Researcher: The target is a zinc-ribbon domain-containing protein from Eubacteriales.

Target sequence: MDHNVSMLLEKIKVVAEQTRTGAVKAADRAGKKAGEMAQATRLNLQIFDRTTECEVLYKEIGKVIYDIHQGAETDEDVIERKLAQLDVLQGEISELRDELGALKTVCTCARCGRQCSRDDAYCAGCGSPL

Starting minibinder sequence: DDDERVTVTVEVDGRTVTFEVPDDDDIIEMIAQAAIFLAEYYLESGDVEEFLRKLERFVRFLLQ

The two are predicted to dock like this:
């Protein structure tokens, strides 16, 4: 971890406080990382970033269409290229959402190392109890 | 239980942002982890304002 990132992480303080009841929860996350929660957060950030890129593309497509309505001549491939970019982003979002959903339903078999469903009684690969 | 809200405050270098979120430990932990991950993205800029702004937008995304 970079020295500057470590210094910034030690300055980050997160406090949760119930304002309606006056009860206080504190979550001090300086310098700490959690396994599955960290991975779920990374996937959500990746989905968020790609969703934001989609919103930009939607606006750009809308502007191109409106400019054509106002009589502008435009390269007909512009909309198709932006739609292709959207297709890629939407596919990535779908894969990330699938991966995020799988975090709640999978475990690793202690015997063979295969990913298994948490709902299964036994590992599908080696038959070990889960 | 479902109606309870918590105020989450994230403080960096004396600067704060505040969110009102469901009383859900997973959401609170995810906000803390997002702050960690976003710090890695914004380290070179040193722009605490942009860091906090992106964190705020991410939290709104989580809650929609």

Modeller: The structures and binding effects discussed here all come from computation, and none has been measured.

Researcher: What does Arg5Met do in the binder's first strand?

Modeller: Predicted binding is unchanged. Arg5 only grazes target Gln18 and Thr19, whereas methionine rests against target Arg20. Elsewhere, binder Asp23 and Asp25 lose their salt bridges to target Lys25, so gains and losses may cancel. The starting binder remains the parent sequence, the best so far and the basis for the next design.

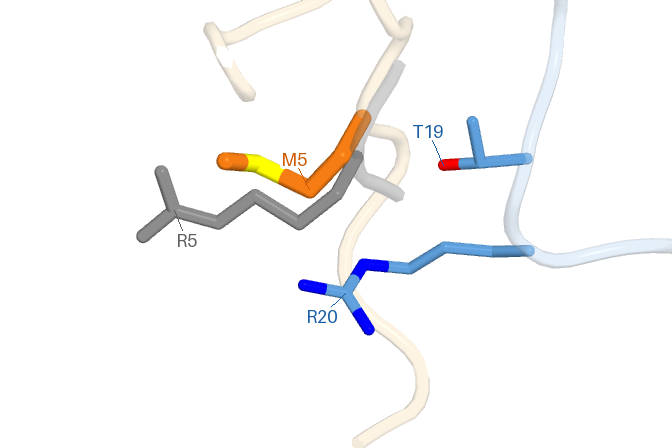
Arg5Met beside target Thr19 and Arg20, with the old side chain gray, the new one orange and target residues blue. Throughout, dashed lines are the polar contacts of just the one model drawn; the discussion ignores those that don't recur across predictions.

Researcher: And Asp26Glu, in the first helix?

Modeller: Computed binding goes up, and Glu26 enters the parent sequence. Both acids lie against target Met37, so the local contact explains little. Farther away, binder Arg5 and Thr7 gain hydrogen bonds to target Thr19, while Val8 loses target Ala16 and Asp23 loses its hydrogen bond to target Gln18. The longer strand pairing may account for the gain.

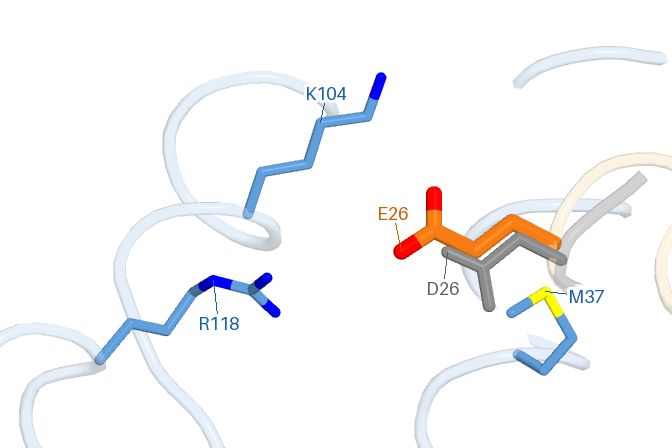
Asp26Glu with target Met37, Lys104 and Arg118.

Researcher: How does Leu62Tyr fare, in the second helix?

Modeller: It is predicted to be tolerated, without benefit, so Leu62 stays. Either side chain sits against target Asn44. Binder Phe61 picks up target Thr51, but Met30 loses target Thr41 and Asn44, which suggests the larger ring merely redistributes the packing.

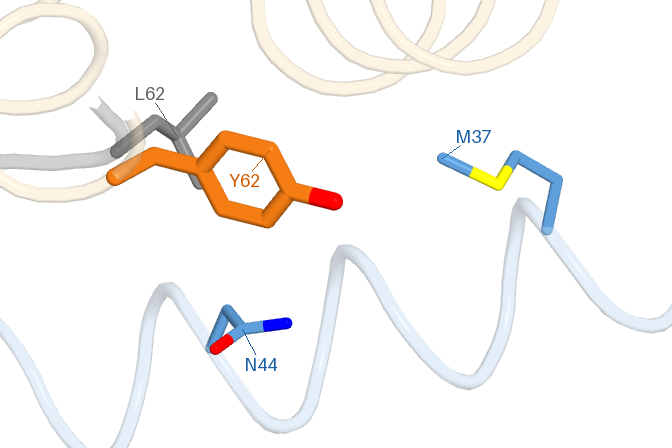
Leu62Tyr near target Met37 and Asn44.

Researcher: What about Ile28Phe/Met30Gln, both in the first helix?

Modeller: Predicted affinity is lower, and neither change is kept. Position 28 trades target Ala16 for Lys25. Met30 lies across target Ala40, Thr41 and Asn44, whereas glutamine meets Met37 and hydrogen-bonds to Asn44. Binder Thr7 also loses its bonds to target Thr19. A polar amide may be a poor substitute for nonpolar packing, though either change could be responsible.

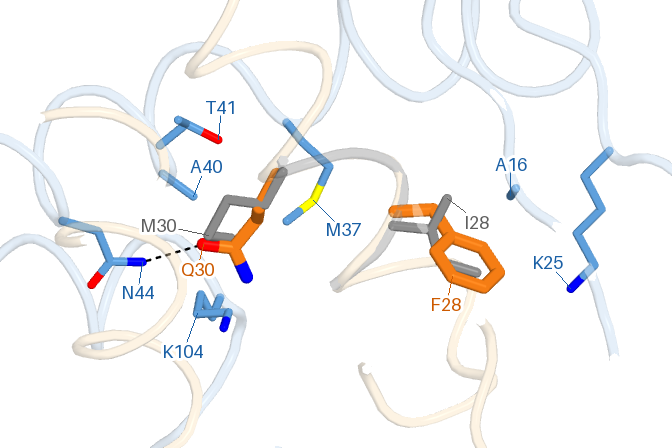
Ile28Phe/Met30Gln with target Ala16, Lys25, Met37, Ala40, Thr41 and Asn44.

Researcher: What happens with Gln33Leu/Ala39Gly, in the same helix?

Modeller: Predicted binding is improved, and both join the parent sequence. Gln33 touches target Ala38 and Thr41; leucine keeps Thr41 and reaches Arg29 and Met37. Position 39 only brushes the target near Ile12 before and after, while binder Ile28 and Ala32 lose contact with the target's strand. Leucine plausibly suits the methionine and the hydrocarbon stem of the arginine, but its effect cannot be separated from the glycine's.

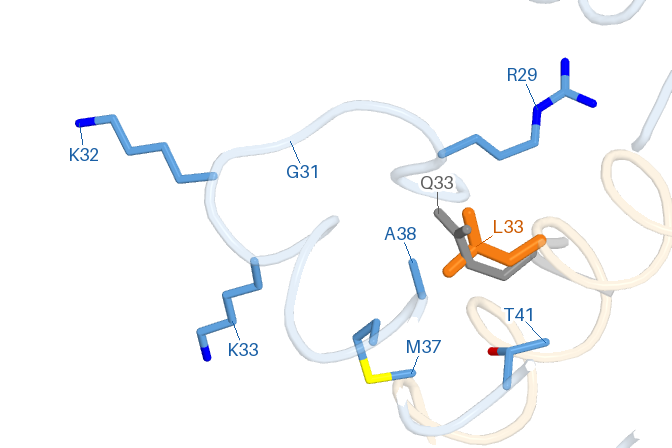
Gln33Leu among target Arg29, Met37, Ala38 and Thr41.

Researcher: And Glu4Asp/Leu33Gln?

Modeller: Computed binding goes down, so the parent sequence stands. Glu4, in the binder's opening loop, forms a salt bridge with target Arg20 that the shorter aspartate does not hold. Gln33 retains target Thr41 but gives up Arg29 and Met37. This fits a preference for leucine, although the missing salt bridge could matter as much.

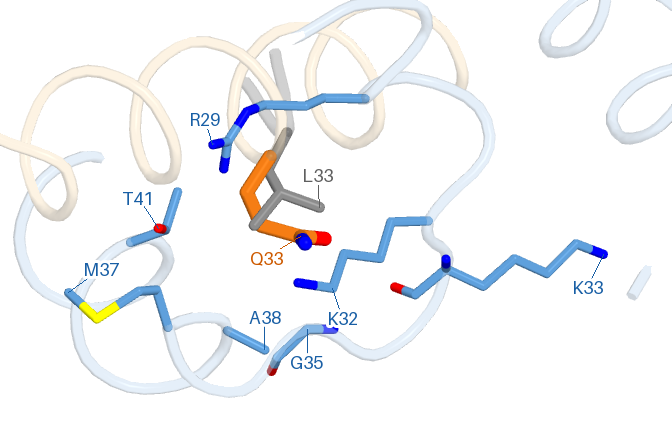
Leu33Gln with target Arg29, Met37, Ala38 and Thr41.

Researcher: What does Glu26Asp do on its own?

Modeller: Predicted affinity holds about level, and Glu26 is retained. Glutamate now only skims target Met37, while aspartate sits against it. The earlier advantage of glutamate does not show in this background, so the acid's length seems a weak guide.

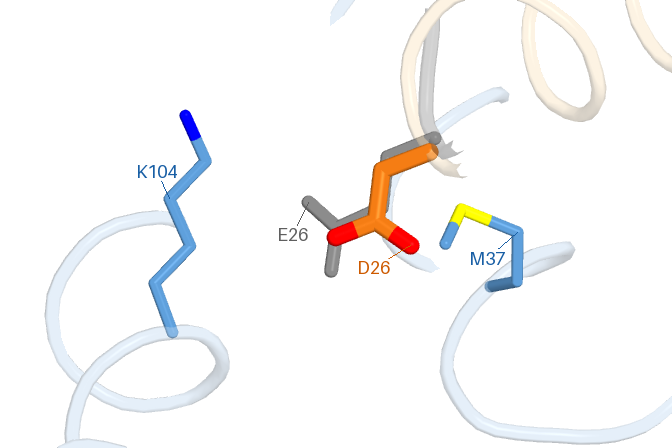
Glu26Asp near target Met37 and Lys104.

Researcher: How about Ile28Pro/Glu29Tyr/Arg57Pro, spanning both helices?

Modeller: The combination is predicted to be severely damaging and is dropped. Position 28 moves from target Lys25 to Ala16. Tyr29 keeps target Met37 and removes a like-charge pairing with target Asp28, and Pro57 still meets target Phe48. Despite some new packing elsewhere, binder Glu4 loses its salt bridge and Arg5 its bonds to target Thr19. Proline cannot donate a backbone hydrogen bond, so distorted helices are one possible cause.

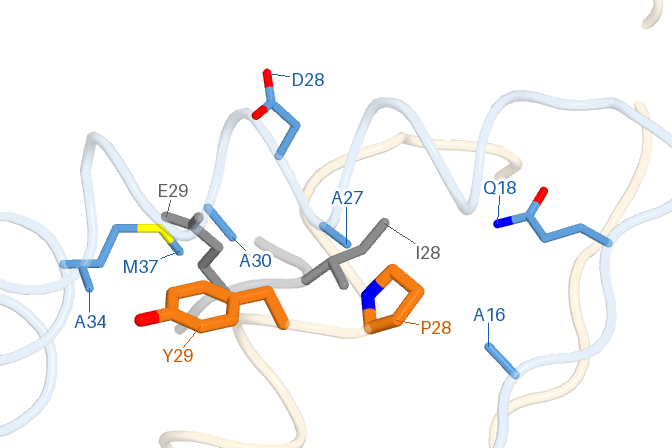
Ile28Pro/Glu29Tyr with target Ala16, Asp28 and Met37.

Researcher: What comes of Val6Tyr/Met30Phe/Phe58Tyr?

Modeller: Predicted affinity decreases sharply, leaving the parent sequence as it is. On the first strand, Tyr6 adds target Glu17 and Lys25 to valine's Ala16 and Gln18. Phe30 keeps target Met37 and Ala40 but loses Thr41 and Asn44. In the second helix, Tyr58 meets target Asn44, Leu45 and Phe48, just as phenylalanine does. Binder Glu4 and Leu62 also lose their contacts. The added bulk may disturb the fit, but no single change can be blamed.

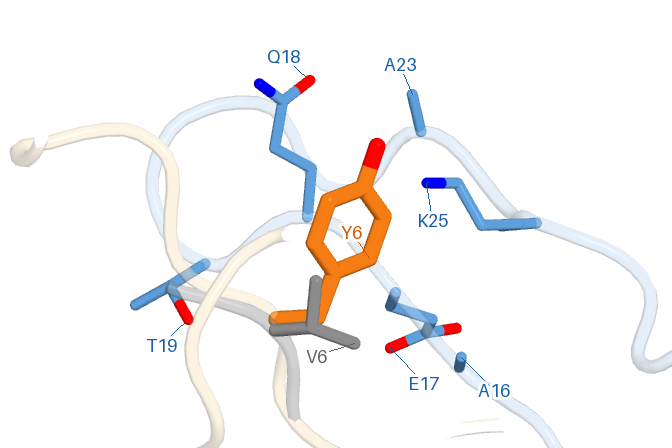
Val6Tyr beside target Ala16, Glu17, Gln18 and Lys25.

Researcher: And Phe58Val/Phe61Tyr/Leu62Lys, all in the second helix?

Modeller: Computed binding goes down steeply, and the design is set aside. In the parent sequence these residues cover target Asn44, Leu45, Ile47 and Phe48. The new complex is too uncertain for its contacts to be read. Shrinking one side chain and making its neighbors more polar probably weakens a largely hydrophobic patch.

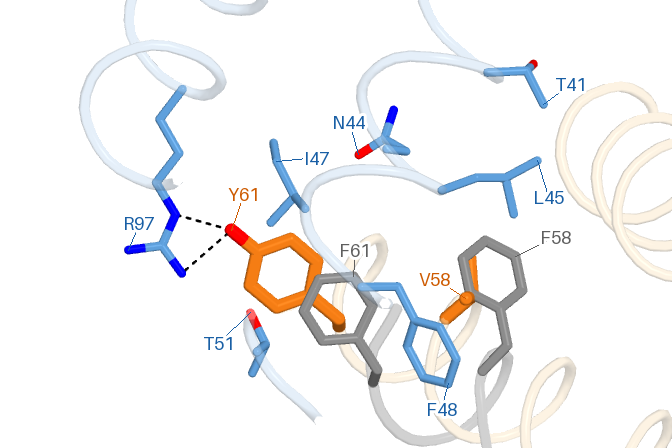
Phe58Val/Phe61Tyr with target Asn44, Leu45, Ile47 and Phe48.

Researcher: What is the effect of Val6Gly/Glu20Arg/Leu33Arg?

Modeller: Predicted binding is greatly reduced, so none is carried forward. Gly6 loses valine's hold on target Ala16 and Gln18. Glu20, in the second strand, grazes target Thr19, while Arg20 finds no lasting partner. Arg33 keeps target Met37 and Thr41 but exchanges Arg29 for Ala38. The binder shifts, and its Glu4 and Arg5 lose their bonds. Glycine may loosen the strand, and added positive charge may sit badly near the target's arginines.

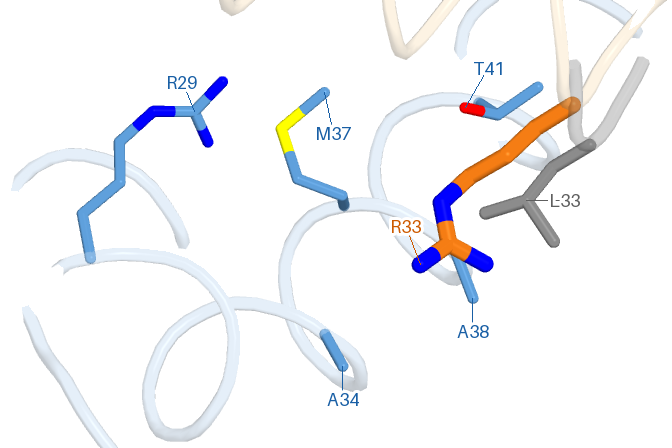
Leu33Arg among target Arg29, Met37, Ala38 and Thr41.

Researcher: What about Phe61Val alone?

Modeller: Predicted affinity is lower, and Phe61 stays. Its ring spans target Ile47 and Phe48, whereas valine reaches only Phe48, and binder Leu62 comes away from target Asn44. Valine is hydrophobic too, so the likely shortfall is in size, perhaps compounded by its weaker preference for helices.

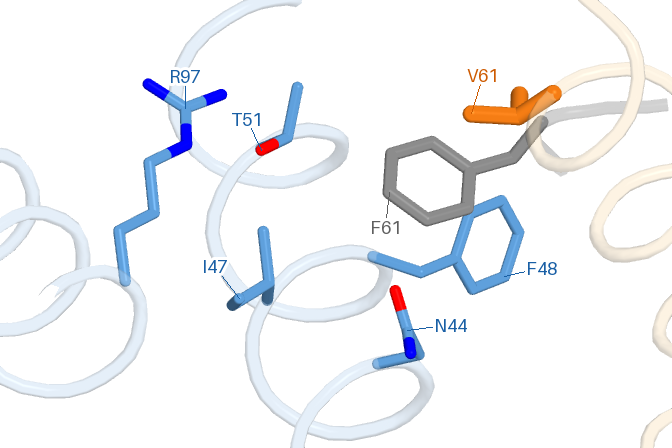
Phe61Val with target Asn44, Ile47 and Phe48.

Researcher: How does Val8Gln/Thr9Asn/Arg57Tyr turn out?

Modeller: It is predicted to be damaging and is not adopted. In the first strand, Gln8 leans on target Val14, which valine only brushes, and Asn9 preserves the backbone bond to target Val15. Tyr57 meets target Phe48, as arginine does. However, binder Arg5 and Thr7 lose hydrogen bonds to target Thr19, and Val6 loses target Ala16. Valine and threonine favor strands, so replacing them may fray the pairing.

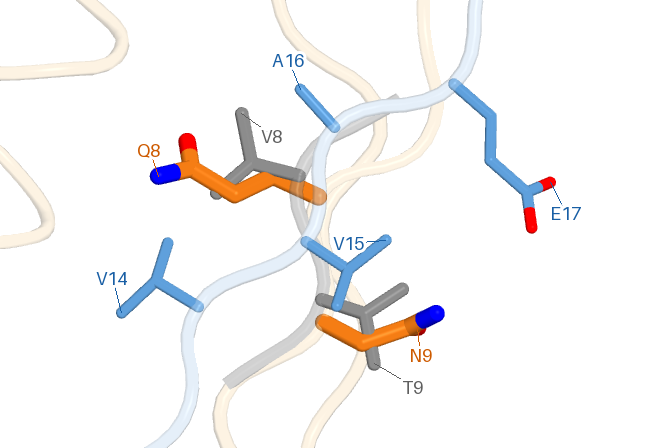
Val8Gln/Thr9Asn along target Val14, Val15, Ala16 and Glu17.

Researcher: And Arg5Lys?

Modeller: Predicted binding is unchanged, and the parent sequence keeps Arg5. Lysine makes the same hydrogen bonds to target Thr19. Since methionine is also tolerated, this position appears to contribute mainly through its backbone.

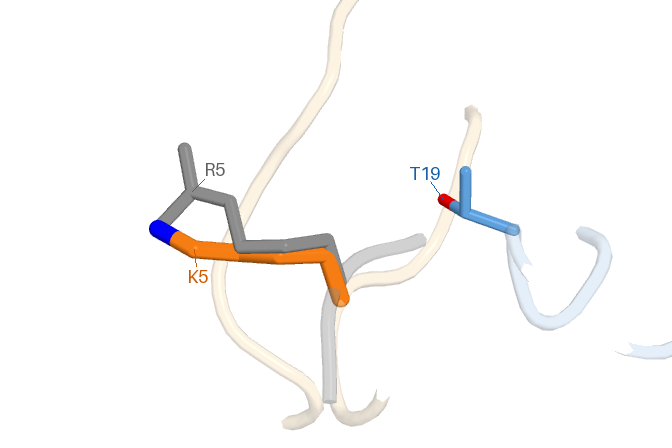
Arg5Lys beside target Thr19.

Researcher: What does Met30Lys do?

Modeller: Predicted affinity decreases substantially, so Met30 remains. Methionine covers target Met37, Ala40, Thr41 and Asn44, but lysine keeps only Met37. Binder Glu4 and Arg5 also lose their bonds to target Arg20 and Thr19. Lysine is similarly long and flexible, which suggests that its charged tip is what this site rejects.

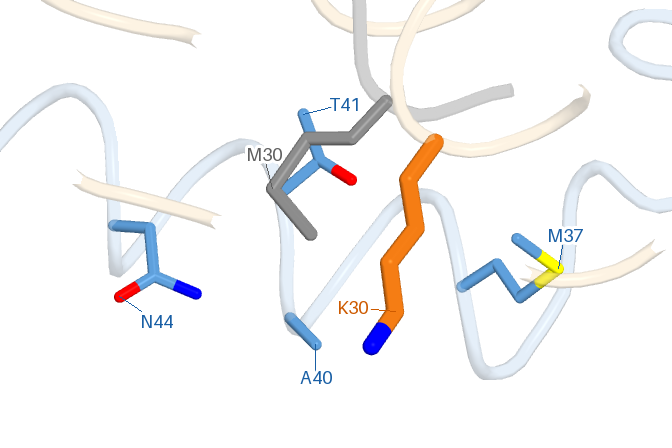
Met30Lys with target Met37, Ala40, Thr41 and Asn44.

Researcher: And Met30Tyr?

Modeller: Computed binding goes down by a wide margin, and methionine is again retained. Tyrosine touches target Met37 and Thr41 but misses Ala40 and Asn44. Binder Val8 takes over target Ala16 from Val6, and hydrogen bonds to target Thr19 are lost. Together with the glutamine, phenylalanine and lysine designs, this suggests the site needs a side chain that is both nonpolar and pliable.

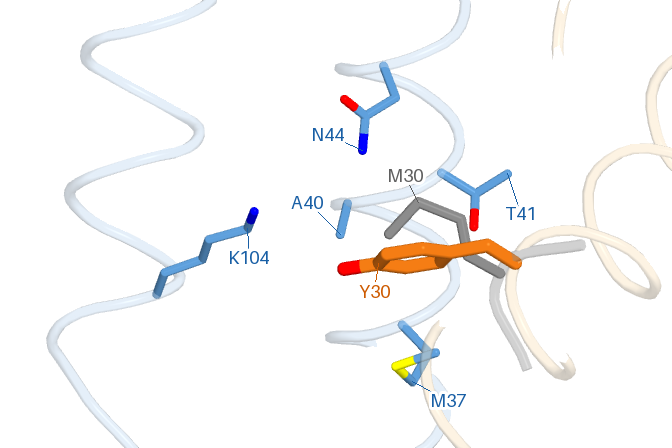
Met30Tyr against target Met37, Ala40, Thr41 and Asn44.

Researcher: What happens with Asp2Pro/Phe19Val/Glu44Pro?

Modeller: Predicted affinity increases, and this becomes the parent sequence. Position 2, in the opening loop, and position 19, in the second strand, have no lasting target contact before or after. At the end of the first helix, Pro44 meets target Leu8, where glutamate had no steady partner. Binder Val6 gains target Glu17, and Glu40 replaces Ile36 against target Leu9. Proline's nonpolar ring may suit Leu8, but the other changes could contribute through the binder's fold.

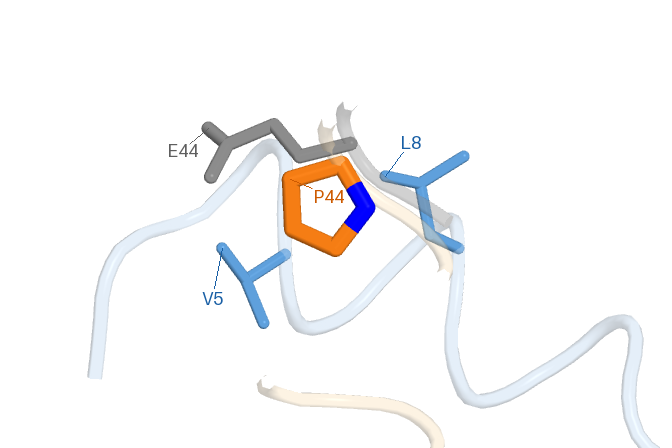
Glu44Pro near target Val5 and Leu8.

Researcher: And Arg57Val, in the second helix?

Modeller: It is predicted to be tolerated but brings no gain, so Arg57 stays. Valine keeps the contact with target Phe48, and binder Phe61 adds target Thr51. The contact apparently needs some hydrocarbon surface more than a positive charge.

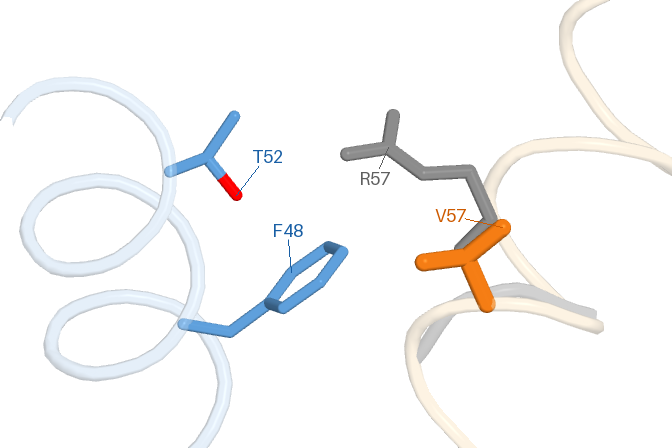
Arg57Val with target Phe48 and Thr52.

Researcher: Which design is best overall?

Modeller: The one carrying Asp2Pro/Phe19Val/Asp26Glu/Gln33Leu/Ala39Gly/Glu44Pro. Its predicted affinity is much higher than the starting binder's, and its interface is modelled with confidence.

Final sequence: DPDERVTVTVEVDGRTVTVEVPDDDEIIEMIALAAIFLGEYYLPSGDVEEFLRKLERFVRFLLQ

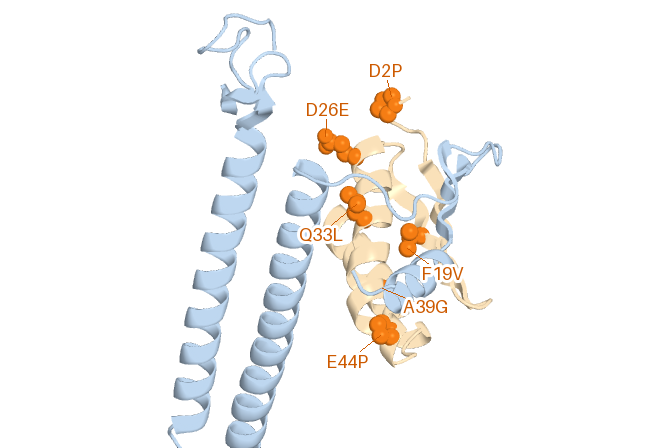
The whole final complex, with the target pale blue, the binder pale orange and side chains that differ from the start as orange spheres.

Researcher: So what does this target want from a binder?

Modeller: The predictions favor a paired strand alongside nonpolar helical surfaces. Binder positions 5, 7, 9 and 11 bond through their backbones to target Thr19, Glu17, Val15 and Lys13. Strand-forming valines and threonines suit this stretch, though position 5 is permissive. Many of the weaker designs lose bonds to target Thr19.

Against the target's helix, the predictions favor flexible, nonpolar methionine at binder position 30 and a large aromatic at 61, over target Ile47 and Phe48. Leucine at 33 and proline at 44 look useful, although both arrive with other changes. Binder Phe37 and Phe58 fill out the surface around target Leu45, and Asp23, Asp25 and Lys54 supply salt bridges to target Lys25 and Asp49, but none of these is changed alone.

The predictions argue against charge or a bulky ring at binder position 30 and against shrinking Phe61. Less certainly, because the changes are combined, they disfavor prolines at 28 and 57, glycine or amide side chains in the pairing strand, and a more polar face on the second helix.